User: What surface of the target does this binder cover?

Model: It covers a loop containing prolines and a tyrosine, along with neighboring helices, on a MarR family DNA-binding transcriptional regulator from Chitinophaga. All structures and binding effects here are computed and would need experiments to confirm them.

User: The target sequence is: MNHAQDITLASDMRAALSRLLRQLRKQPVPYQVSVTEHTTLALLDLHKQLLPSELAAMEKVTAQAMSQMLNNLEAQGYIKRTPLEDDKRKVQVSLSKEGARVLTEMRNIRAEWLAKAMSALLNADEKKVLKQAAGIIQRLADYEEHKA

The starting minibinder, 94 residues long, is: SPREFAEKLKKRYLKRLERQLKEDLDPKEIKQRAKLVFKQMGKILDFLAFYKGEDYKKERKEVRKIYRKFRKNAKGNPKKAYRAMLRAQKKILE

Co-folded model of the target and the binder:
């Protein structure tokens, strides 16, 4: 295993994952949530509470763009803003109960499509490989280049 | 099943529209809320059409017509126009 083979595998994996994600996102969902807004909800699910500035940095958007997205999500009832105990001038953003339900339901709709595709296209051995691959992909997603 | 989820979704959204009818909104928020309801209705109808295998083109046209009427009527009385829009959109799902 050499570096050139690792680059080729990484490129192939990135392309395959991108294509699969596009197919998953084509599935109709009954919620008016943009791709960027969905990413914001997912980040809040993962990190629980974030400042608007942290969200803007993670999504690489301007503070103004993030403020507008958060206003739209709040108007739909999907997020909460809570003043920090230490500094009430700052507000943290978190999922509401409705926001968490919406995120879960959108994920379930896409999981149902994927499960259907797996049943139609894969044998038992391929499903086992995919289960192992899912665990490996999760470990890669947690990679941090600079540790504290 | 997808059909059962679609029916639960429809019932849950009907309850949300009922609750929104009772809200006392700042007139400045009404335009944003009406646009969100309009877009959300479109998403629900597309979802129902896809998962139930049914044609909802008439309902989609009516959703757009109701929103256009809201925009005209909101110039005079935004709260009244918004409540009329919510009632009309609710009937499409009932």
């Amino acid at each position: 295993m050499n570096h050139a083979q690792d680059i080729t595998l990484a490129s192939d994996m990135r392309a395959a994952l991108s294509r699969l994600l596009r197919q998953l996102r084509k599935q109709p969902v009954p919620y008016q949530v943009s791709v960027t807004e969905h990413t914001t909800l997912a980040l809040l699910d993962l990190h629980k509470q974030l400042l608007p500035s942290e969200l803007a940095a993670m999504e690489k958007v301007t503070a103004q763009a993030m403020s507008q997205m958060l206003n739209n999500l709040e108007a739909q009832g999907y997020i909460k803003r809570t003043p920090l105990e230490d500094d009430k001038r700052k507000v943290q953003v978190s999922l509401s109960k409705e926001g968490a339900r919406v995120l879960t339901e959108m994920r379930n709709i896409r999981a149902e499509w994927l499960a259907k595709a797996m049943s139609a296209l894969l044998n038992a051995d391929e499903k086992k490989v995919l289960k192992q691959a899912a665990g490996i992909i999760q470990r890669l997603a947690d990679y941090e280049e600079h540790k504290a | 099943s997808p059909r059962e989820f679609a029916e639960k979704l429809k019932k849950r959204y009907l309850k949300r529209l009922e609750r929104q009818l009772k809200e006392d909104l700042d007139p400045k928020e009404i335009k944003q809320r009406a646009k969100l309801v309009f877009k959300q209705m479109g998403k629900i109808l597309d979802f129902l059409a896809f998962y139930k295998g049914e044609d909802y083109k008439k309902e989609r046209k009516e959703v757009r017509k109701i929103y256009r009427k809201f925009r005209k009527n909101a110039k005079g009385n935004p709260k009244k126009a918004y409540r009329a829009m919510l009632r009309a959109q609710k009937k499409i799902l009932e």

Which way does affinity move with binder glutamate 29 to glutamine and glutamine 32 to leucine? Both sit in helix 2, where Glu29 has no steady target contact and Gln32 hydrogen-bonds to target Asn72.

Model: Upward; predicted affinity rises, and this becomes the working design. Leu32 rests against target Ala75, while Gln29 stays out of the interface. A nonpolar side chain plausibly suits alanine's methyl group, though the two mutations are not tested separately.

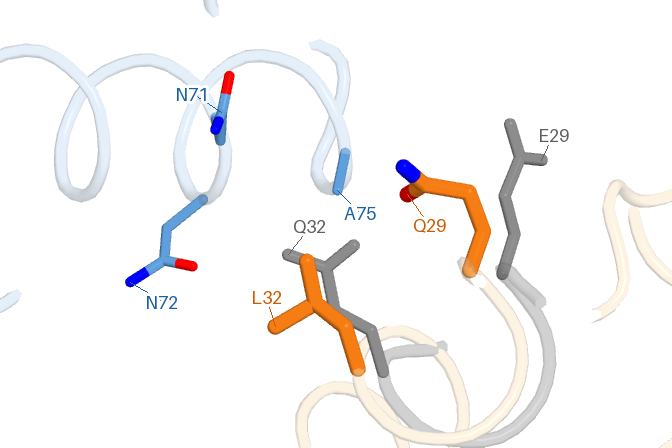
Glutamine 32 to leucine and glutamate 29 to glutamine, with old side chains gray, new ones orange, and target Asn71, Asn72 and Ala75 blue. Only one of the repeated predictions is pictured each time, with dashes for its possible hydrogen bonds; some don't hold up in repeat predictions, and the text doesn't count them.

User: Serine 1 to glutamate, phenylalanine 47 to arginine, leucine 48 to tyrosine and phenylalanine 50 to glutamate: good idea or bad? In helix 2, Phe47 covers target Val29, Pro30 and Ile109, and Phe50 meets target Pro28. The others lack steady contacts.

Model: Bad idea; predicted binding drops sharply, and no reliable bound arrangement emerges. Placing charges against a nonpolar patch is a likely cause.

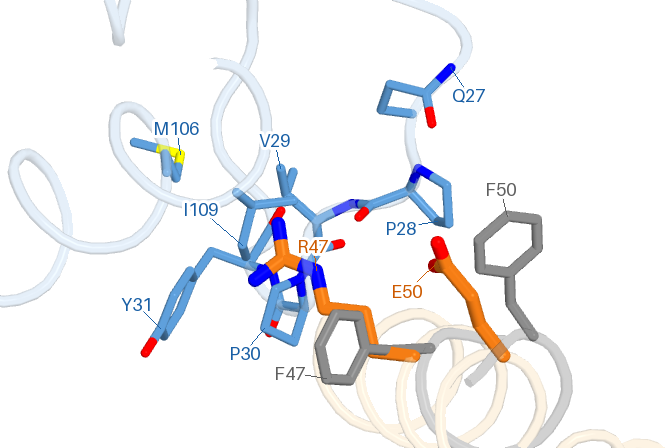
Phenylalanine 47 to arginine and phenylalanine 50 to glutamate, overlaid on the earlier pose, with target Pro28, Val29, Pro30 and Ile109.

User: Do leucine 9 to threonine and lysine 43 to methionine make a better or worse binder? Leu9, in helix 1, touches target Pro30 and Tyr31. Lys43, in helix 2, touches both plus target Gln32.

Model: A much worse binder is predicted, with no dependable placement. Threonine may cover the loop too little, and methionine gives up lysine's charged tip.

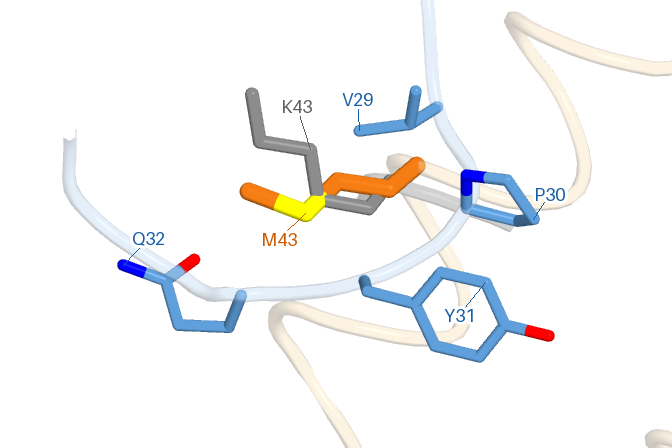
Lysine 43 to methionine, with target Pro30, Tyr31 and Gln32.

User: Will arginine 12 to histidine, leucine 32 to valine and leucine 36 to phenylalanine engage the target more strongly? From helix 1, Arg12 hydrogen-bonds to target Tyr31, salt-bridges to target Glu105 and lies against the target's like-charged Arg101. Both leucines touch target Ala75, and Leu36 also meets target Gln76.

Model: No, far less strongly in the prediction, which leaves the new contacts uncertain. Losing the salt bridge or reshaping the leucine surface could be responsible.

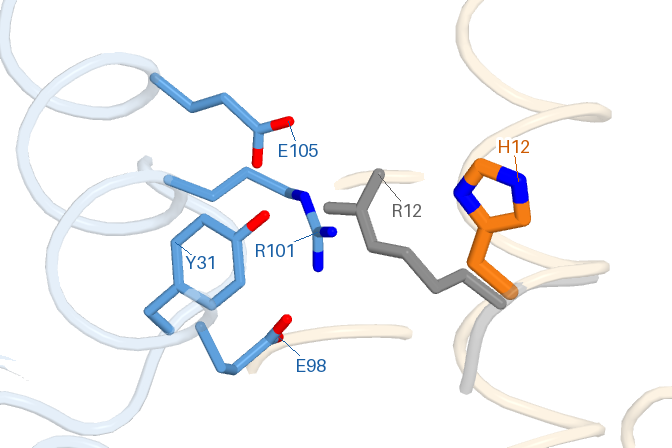
Arginine 12 to histidine, overlaid on the earlier pose, with target Tyr31, Arg101 and Glu105.

User: Should I expect a boost from leucine 36 to glutamine and lysine 39 to tyrosine? Leu36 contacts target Ala75 and Gln76, and Lys39 contacts target Gln32.

Model: No, expect a decline. Both positions keep their partners, and Gln36 adds a hydrogen bond to the backbone of target Asn72. That bond may not repay the cost of taking an amide out of water, or the lysine's charge may be missed.

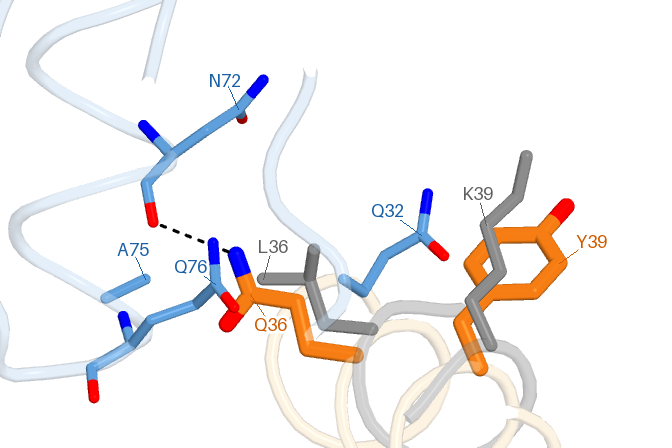
Leucine 36 to glutamine and lysine 39 to tyrosine, with target Gln32, Asn72, Ala75 and Gln76.

User: Predict the affinity shift for arginine 16 to histidine, arginine 33 to glutamate and leucine 36 to methionine. Arg16 leans on target Gln76 and hydrogen-bonds to its backbone, Arg33 grazes target Ala75, and Leu36 touches both.

Model: Downward; predicted affinity falls steeply, and the binder finds no convincing position. Histidine may be too short for that backbone bond, but the charge reversal and the more flexible methionine could also contribute.

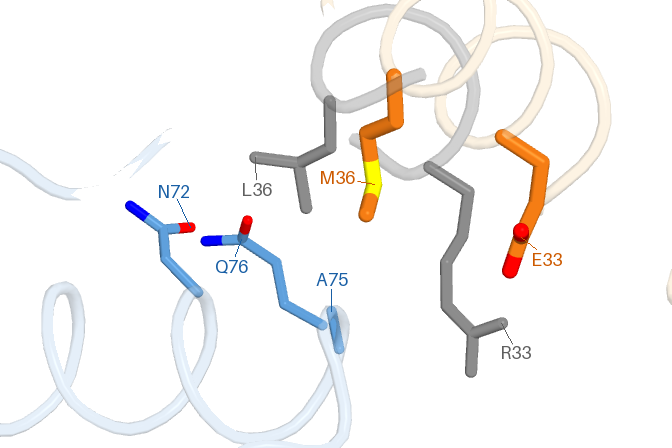
Leucine 36 to methionine and arginine 33 to glutamate, with target Asn72, Ala75 and Gln76.

User: Good or bad for binding: phenylalanine 5 to leucine with phenylalanine 47 to histidine? Phe5, in helix 1, rests on target Glu105 and Ile109, and Phe47 on target Val29, Pro30 and Ile109.

Model: Bad; modelled binding is far weaker, without a trustworthy complex. Smaller leucine and more polar histidine probably cover the patch around target Ile109 poorly.

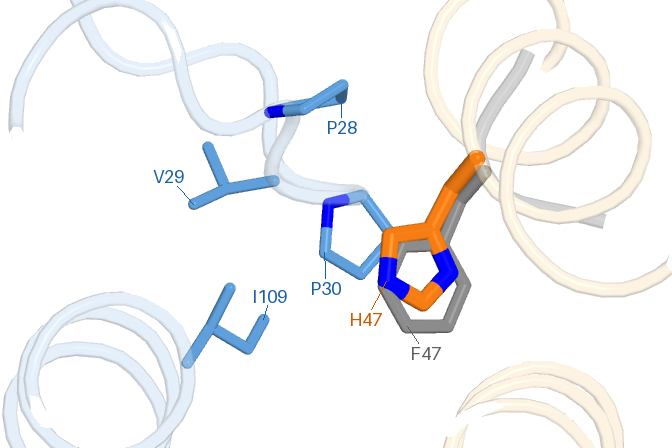
Phenylalanine 47 to histidine, with target Val29, Pro30 and Ile109.

User: Is the binder better or worse with leucine 9 to isoleucine and glutamine 40 to arginine? Leu9 touches target Pro30 and Tyr31, while Gln40, in helix 2, hydrogen-bonds to the target backbone at Pro30 and Gln32.

Model: Better, by prediction, so both mutations join the working design. Arg40 keeps the bond to target Pro30 and lies against target Tyr31. Ile9 retains only the proline contact, which binder Ile44 now shares, and Phe5 leaves target Glu105. The gain may reflect a closer fit around the loop.

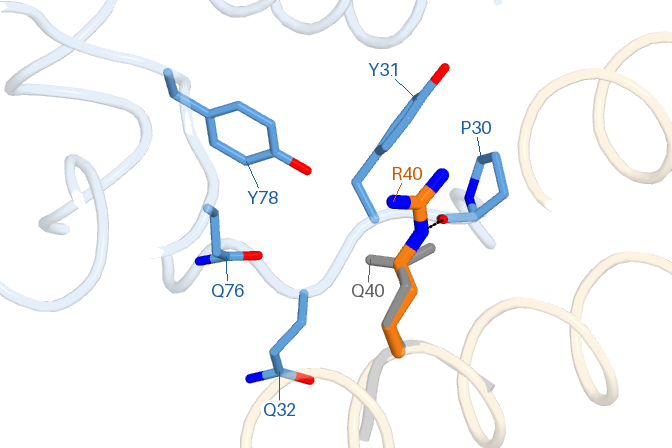
Glutamine 40 to arginine, with target Pro30, Tyr31 and Gln32.

User: Will isoleucine 9 to serine, arginine 12 to leucine and phenylalanine 50 to tyrosine tighten binding? Ile9 touches target Pro30, Arg12 meets target Arg101 and Glu105, and Phe50 touches target Pro28.

Model: No, computed binding is much looser. The salt bridge to target Glu105 disappears, although the other partners remain, Arg40 gains a hydrogen bond to target Tyr78 and Phe47 reaches target Pro28. The lost charge pair and serine's small, polar side chain are plausible causes.

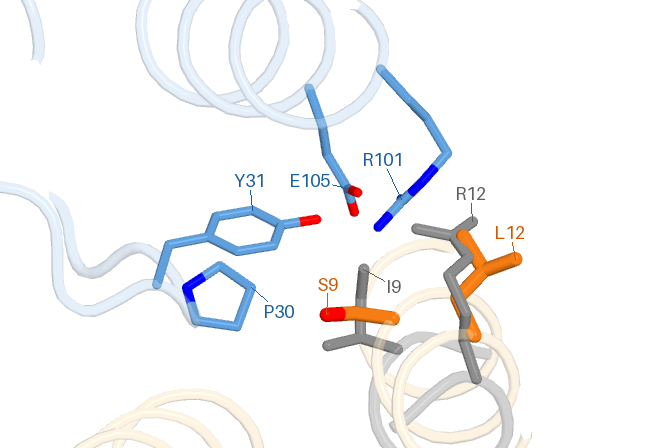
Arginine 12 to leucine and isoleucine 9 to serine, with target Pro30, Arg101 and Glu105.

User: Should proline 2 to serine, glutamine 20 to leucine, valine 37 to alanine and tyrosine 51 to lysine boost binding? Tyr51 brushes target Pro28 and Ile109, and the rest make no lasting contact.

Model: Yes, a boost is predicted, and all four enter the working design. None of the new residues holds a target contact, but Leu36 gains target Asn72 and Phe47 gains target Pro28. The effect may be indirect; the contacts do not clearly explain it.

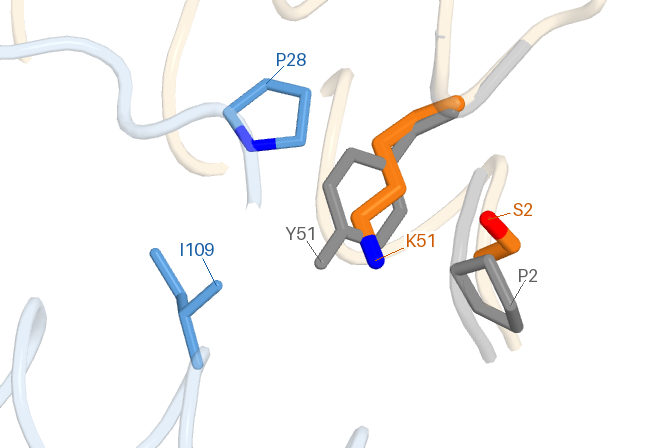
Tyrosine 51 to lysine and proline 2 to serine, with target Pro28 and Ile109.

User: Where does affinity go with leucine 36 to isoleucine, lysine 43 to isoleucine, phenylalanine 47 to glutamine and phenylalanine 50 to methionine? Leu36 touches target Asn72 and Gln76. The others together cover target Pro28 through Gln32, plus Ile109.

Model: Downward; a large drop is predicted, with no settled binding geometry. Removing both aromatic rings probably weakens loop packing, though the isoleucines may also fit poorly.

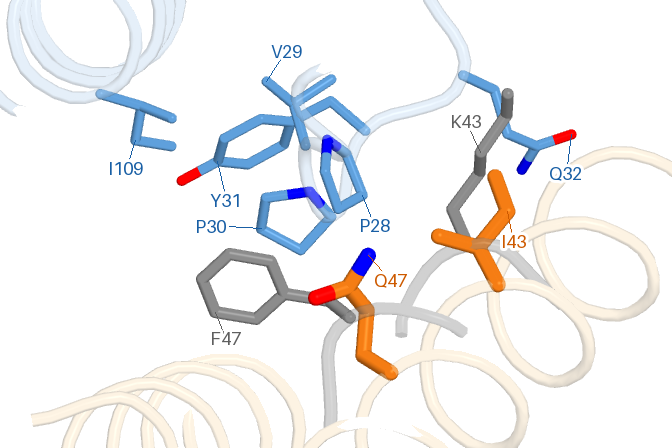
Lysine 43 to isoleucine and phenylalanine 47 to glutamine, with target Pro28 through Gln32 and Ile109.

User: Isoleucine 9 to tyrosine and lysine 43 to tryptophan: good idea or bad? Both current residues touch target Pro30, and Lys43 also runs along target Tyr31 and Gln32.

Model: Bad idea; expected binding falls greatly, and the binder cannot be placed reliably. Two bulky rings may crowd the loop.

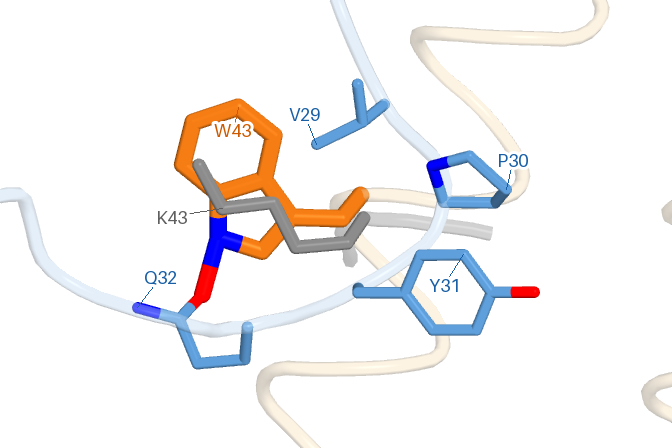
Lysine 43 to tryptophan, with target Pro30, Tyr31 and Gln32.

User: Do arginine 12 to serine, arginine 33 to methionine, isoleucine 44 to tryptophan and phenylalanine 47 to tryptophan give a better or worse binder? Arg12 meets target Arg101 and Glu105, and Arg33 skims target Ala75. Ile44 touches target Pro30, while Phe47 spans target Pro28 through Pro30 and Ile109.

Model: A far worse one in the prediction, with its contacts unresolved. Serine cannot form the salt bridge, and the tryptophans may be too large.

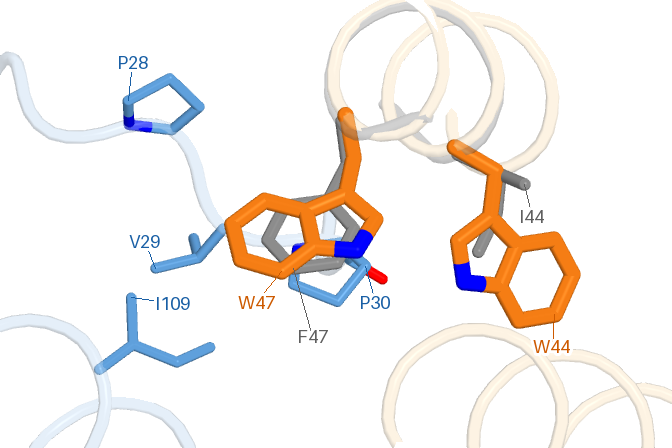
Phenylalanine 47 and isoleucine 44 to tryptophan, with target Pro28, Val29, Pro30 and Ile109.

User: Will arginine 33 to isoleucine and arginine 40 to leucine strengthen the hold? Arg33 grazes target Ala75. Arg40 bonds to the backbone of target Pro30 and touches target Tyr31.

Model: No, the predicted hold is much weaker. Ile33 still grazes the alanine, and Leu40 meets target Tyr31 and Gln32. Leucine's side chain cannot hydrogen-bond, which may leave the target backbone unsatisfied, and losing two positive charges could also matter.

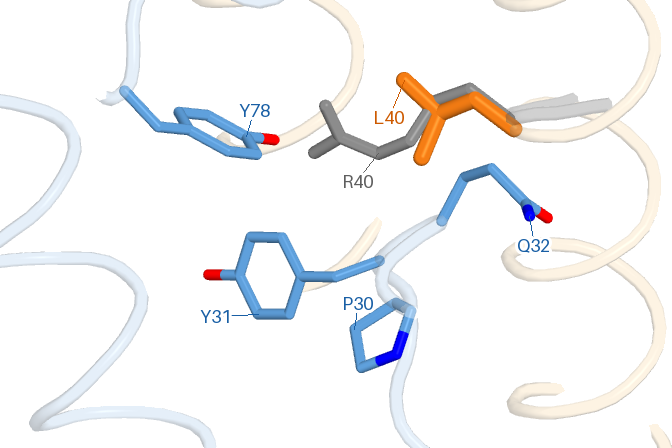
Arginine 40 to leucine, with target Pro30, Tyr31 and Gln32.

User: Should I expect a boost from arginine 16 to lysine, arginine 40 to histidine and methionine 41 to alanine? The arginines bond to the target backbone at Gln76 and Pro30 respectively, Arg40 also touches target Tyr31, and Met41 has no steady partner.

Model: Yes, a boost is expected, and the working design takes all three. His40 preserves the arginine's contacts, and Ala41 stays off the target. Lys16 keeps its backbone bond and adds packing and a salt bridge with target Glu98, a possible source of the gain.

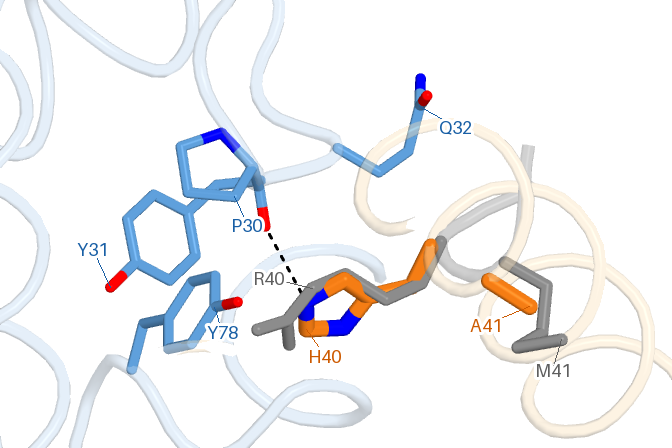
Arginine 40 to histidine and methionine 41 to alanine, with target Pro30 and Tyr31.

User: Which way do lysine 39 to glycine and lysine 43 to glutamine shift affinity? Both lysines touch target Gln32, and Lys43 also covers target Pro30 and Tyr31.

Model: Downward; predicted affinity drops. Gln43 keeps those partners and adds a hydrogen bond to target Gln32, which Gly39 hardly reaches. Glycine likely costs packing and helix stability.

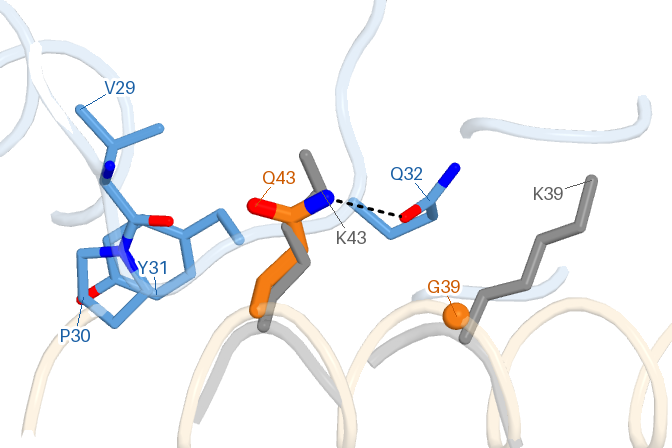
Lysine 43 to glutamine and lysine 39 to glycine, with target Pro30, Tyr31 and Gln32.

User: Histidine 40 to asparagine and isoleucine 44 to leucine: good or bad? His40 touches target Tyr31 and bonds to the backbone of target Pro30, the residue Ile44 rests against.

Model: Neither, really. Modelled binding holds about steady, and the working design stays unchanged. Asn40 hydrogen-bonds to target Gln76 and the backbone of target Gln32, while Leu44 only skims the proline. Binder Leu32 and Leu36 gain target Asn72 and Ala75 respectively, so gains and losses may cancel.

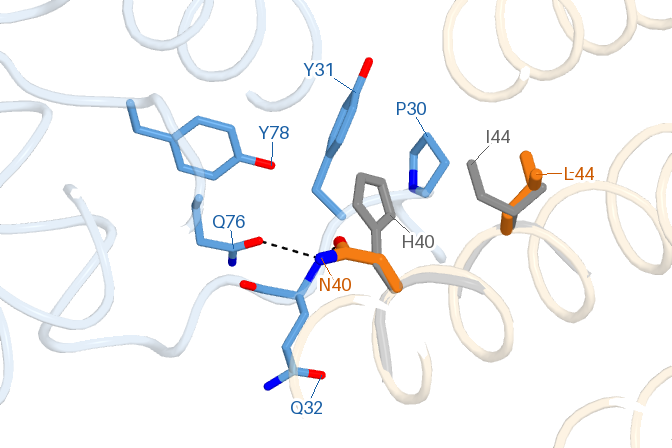
Histidine 40 to asparagine and isoleucine 44 to leucine, with target Pro30, Gln32 and Gln76.

User: Is the binder better or worse with phenylalanine 5 to leucine, phenylalanine 38 to tyrosine and histidine 40 to methionine? Phe5 touches target Ile109, Phe38 has no regular target partner, and His40 engages target Pro30 and Tyr31.

Model: Worse, by prediction. Leu5 scarcely reaches target Ile109, Tyr38 stays uninvolved, and Met40 touches the same loop residues without the backbone bond. That missing bond and thinner packing at position 5 may both contribute.

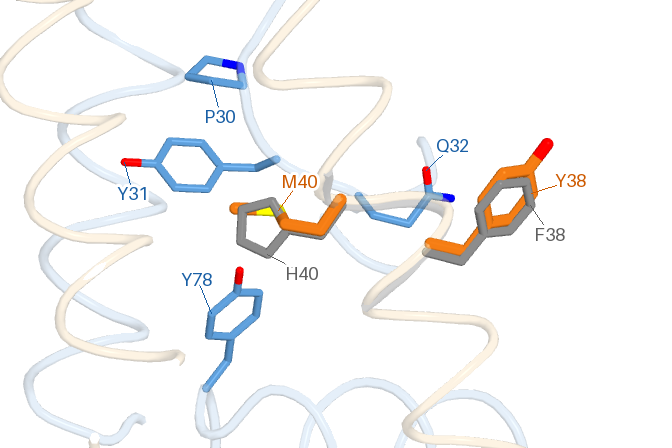
Histidine 40 to methionine and phenylalanine 38 to tyrosine, with target Pro30 and Tyr31.

User: Which design is best overall?

Model: The working design that acquires Lys16, His40 and Ala41, which is predicted to bind far better than the start, with a confidently modelled interface. It also carries Ser2, Ile9, Leu20, Gln29, Leu32, Ala37 and Lys51.

Its sequence is: SSREFAEKIKKRYLKKLERLLKEDLDPKQIKLRAKLAFKHAGKILDFLAFKKGEDYKKERKEVRKIYRKFRKNAKGNPKKAYRAMLRAQKKILE

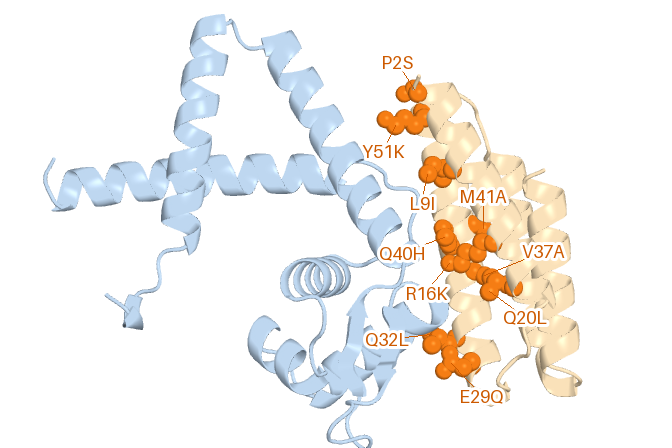
The whole final complex, with the target pale blue, the binder pale orange and side chains that differ from the start as orange spheres.

User: What does this target want from a binder?

Model: Every design combines mutations, so individual preferences are inferences. The predictions favor nonpolar cover over target Pro28, Val29, Pro30 and Ile109, supplied by binder phenylalanines 5, 47 and 50 and medium-sized aliphatic residues at 9 and 44. Binder leucines 32 and 36 suit the target helix bearing Asn72, Ala75 and Gln76.

They also favor a side chain at binder position 40 that donates a hydrogen bond to the loop backbone, with lysines 39 and 43 lying along that loop. Binder Arg12 pairs with target Glu105, and binder Lys16 and Arg19 with target Glu98.

They disfavor designs that put polar or charged residues at 47, small polar ones at 9, nonpolar ones at 40 or extra bulky rings around target Pro30, as well as those that give up binder Arg12 or Leu36.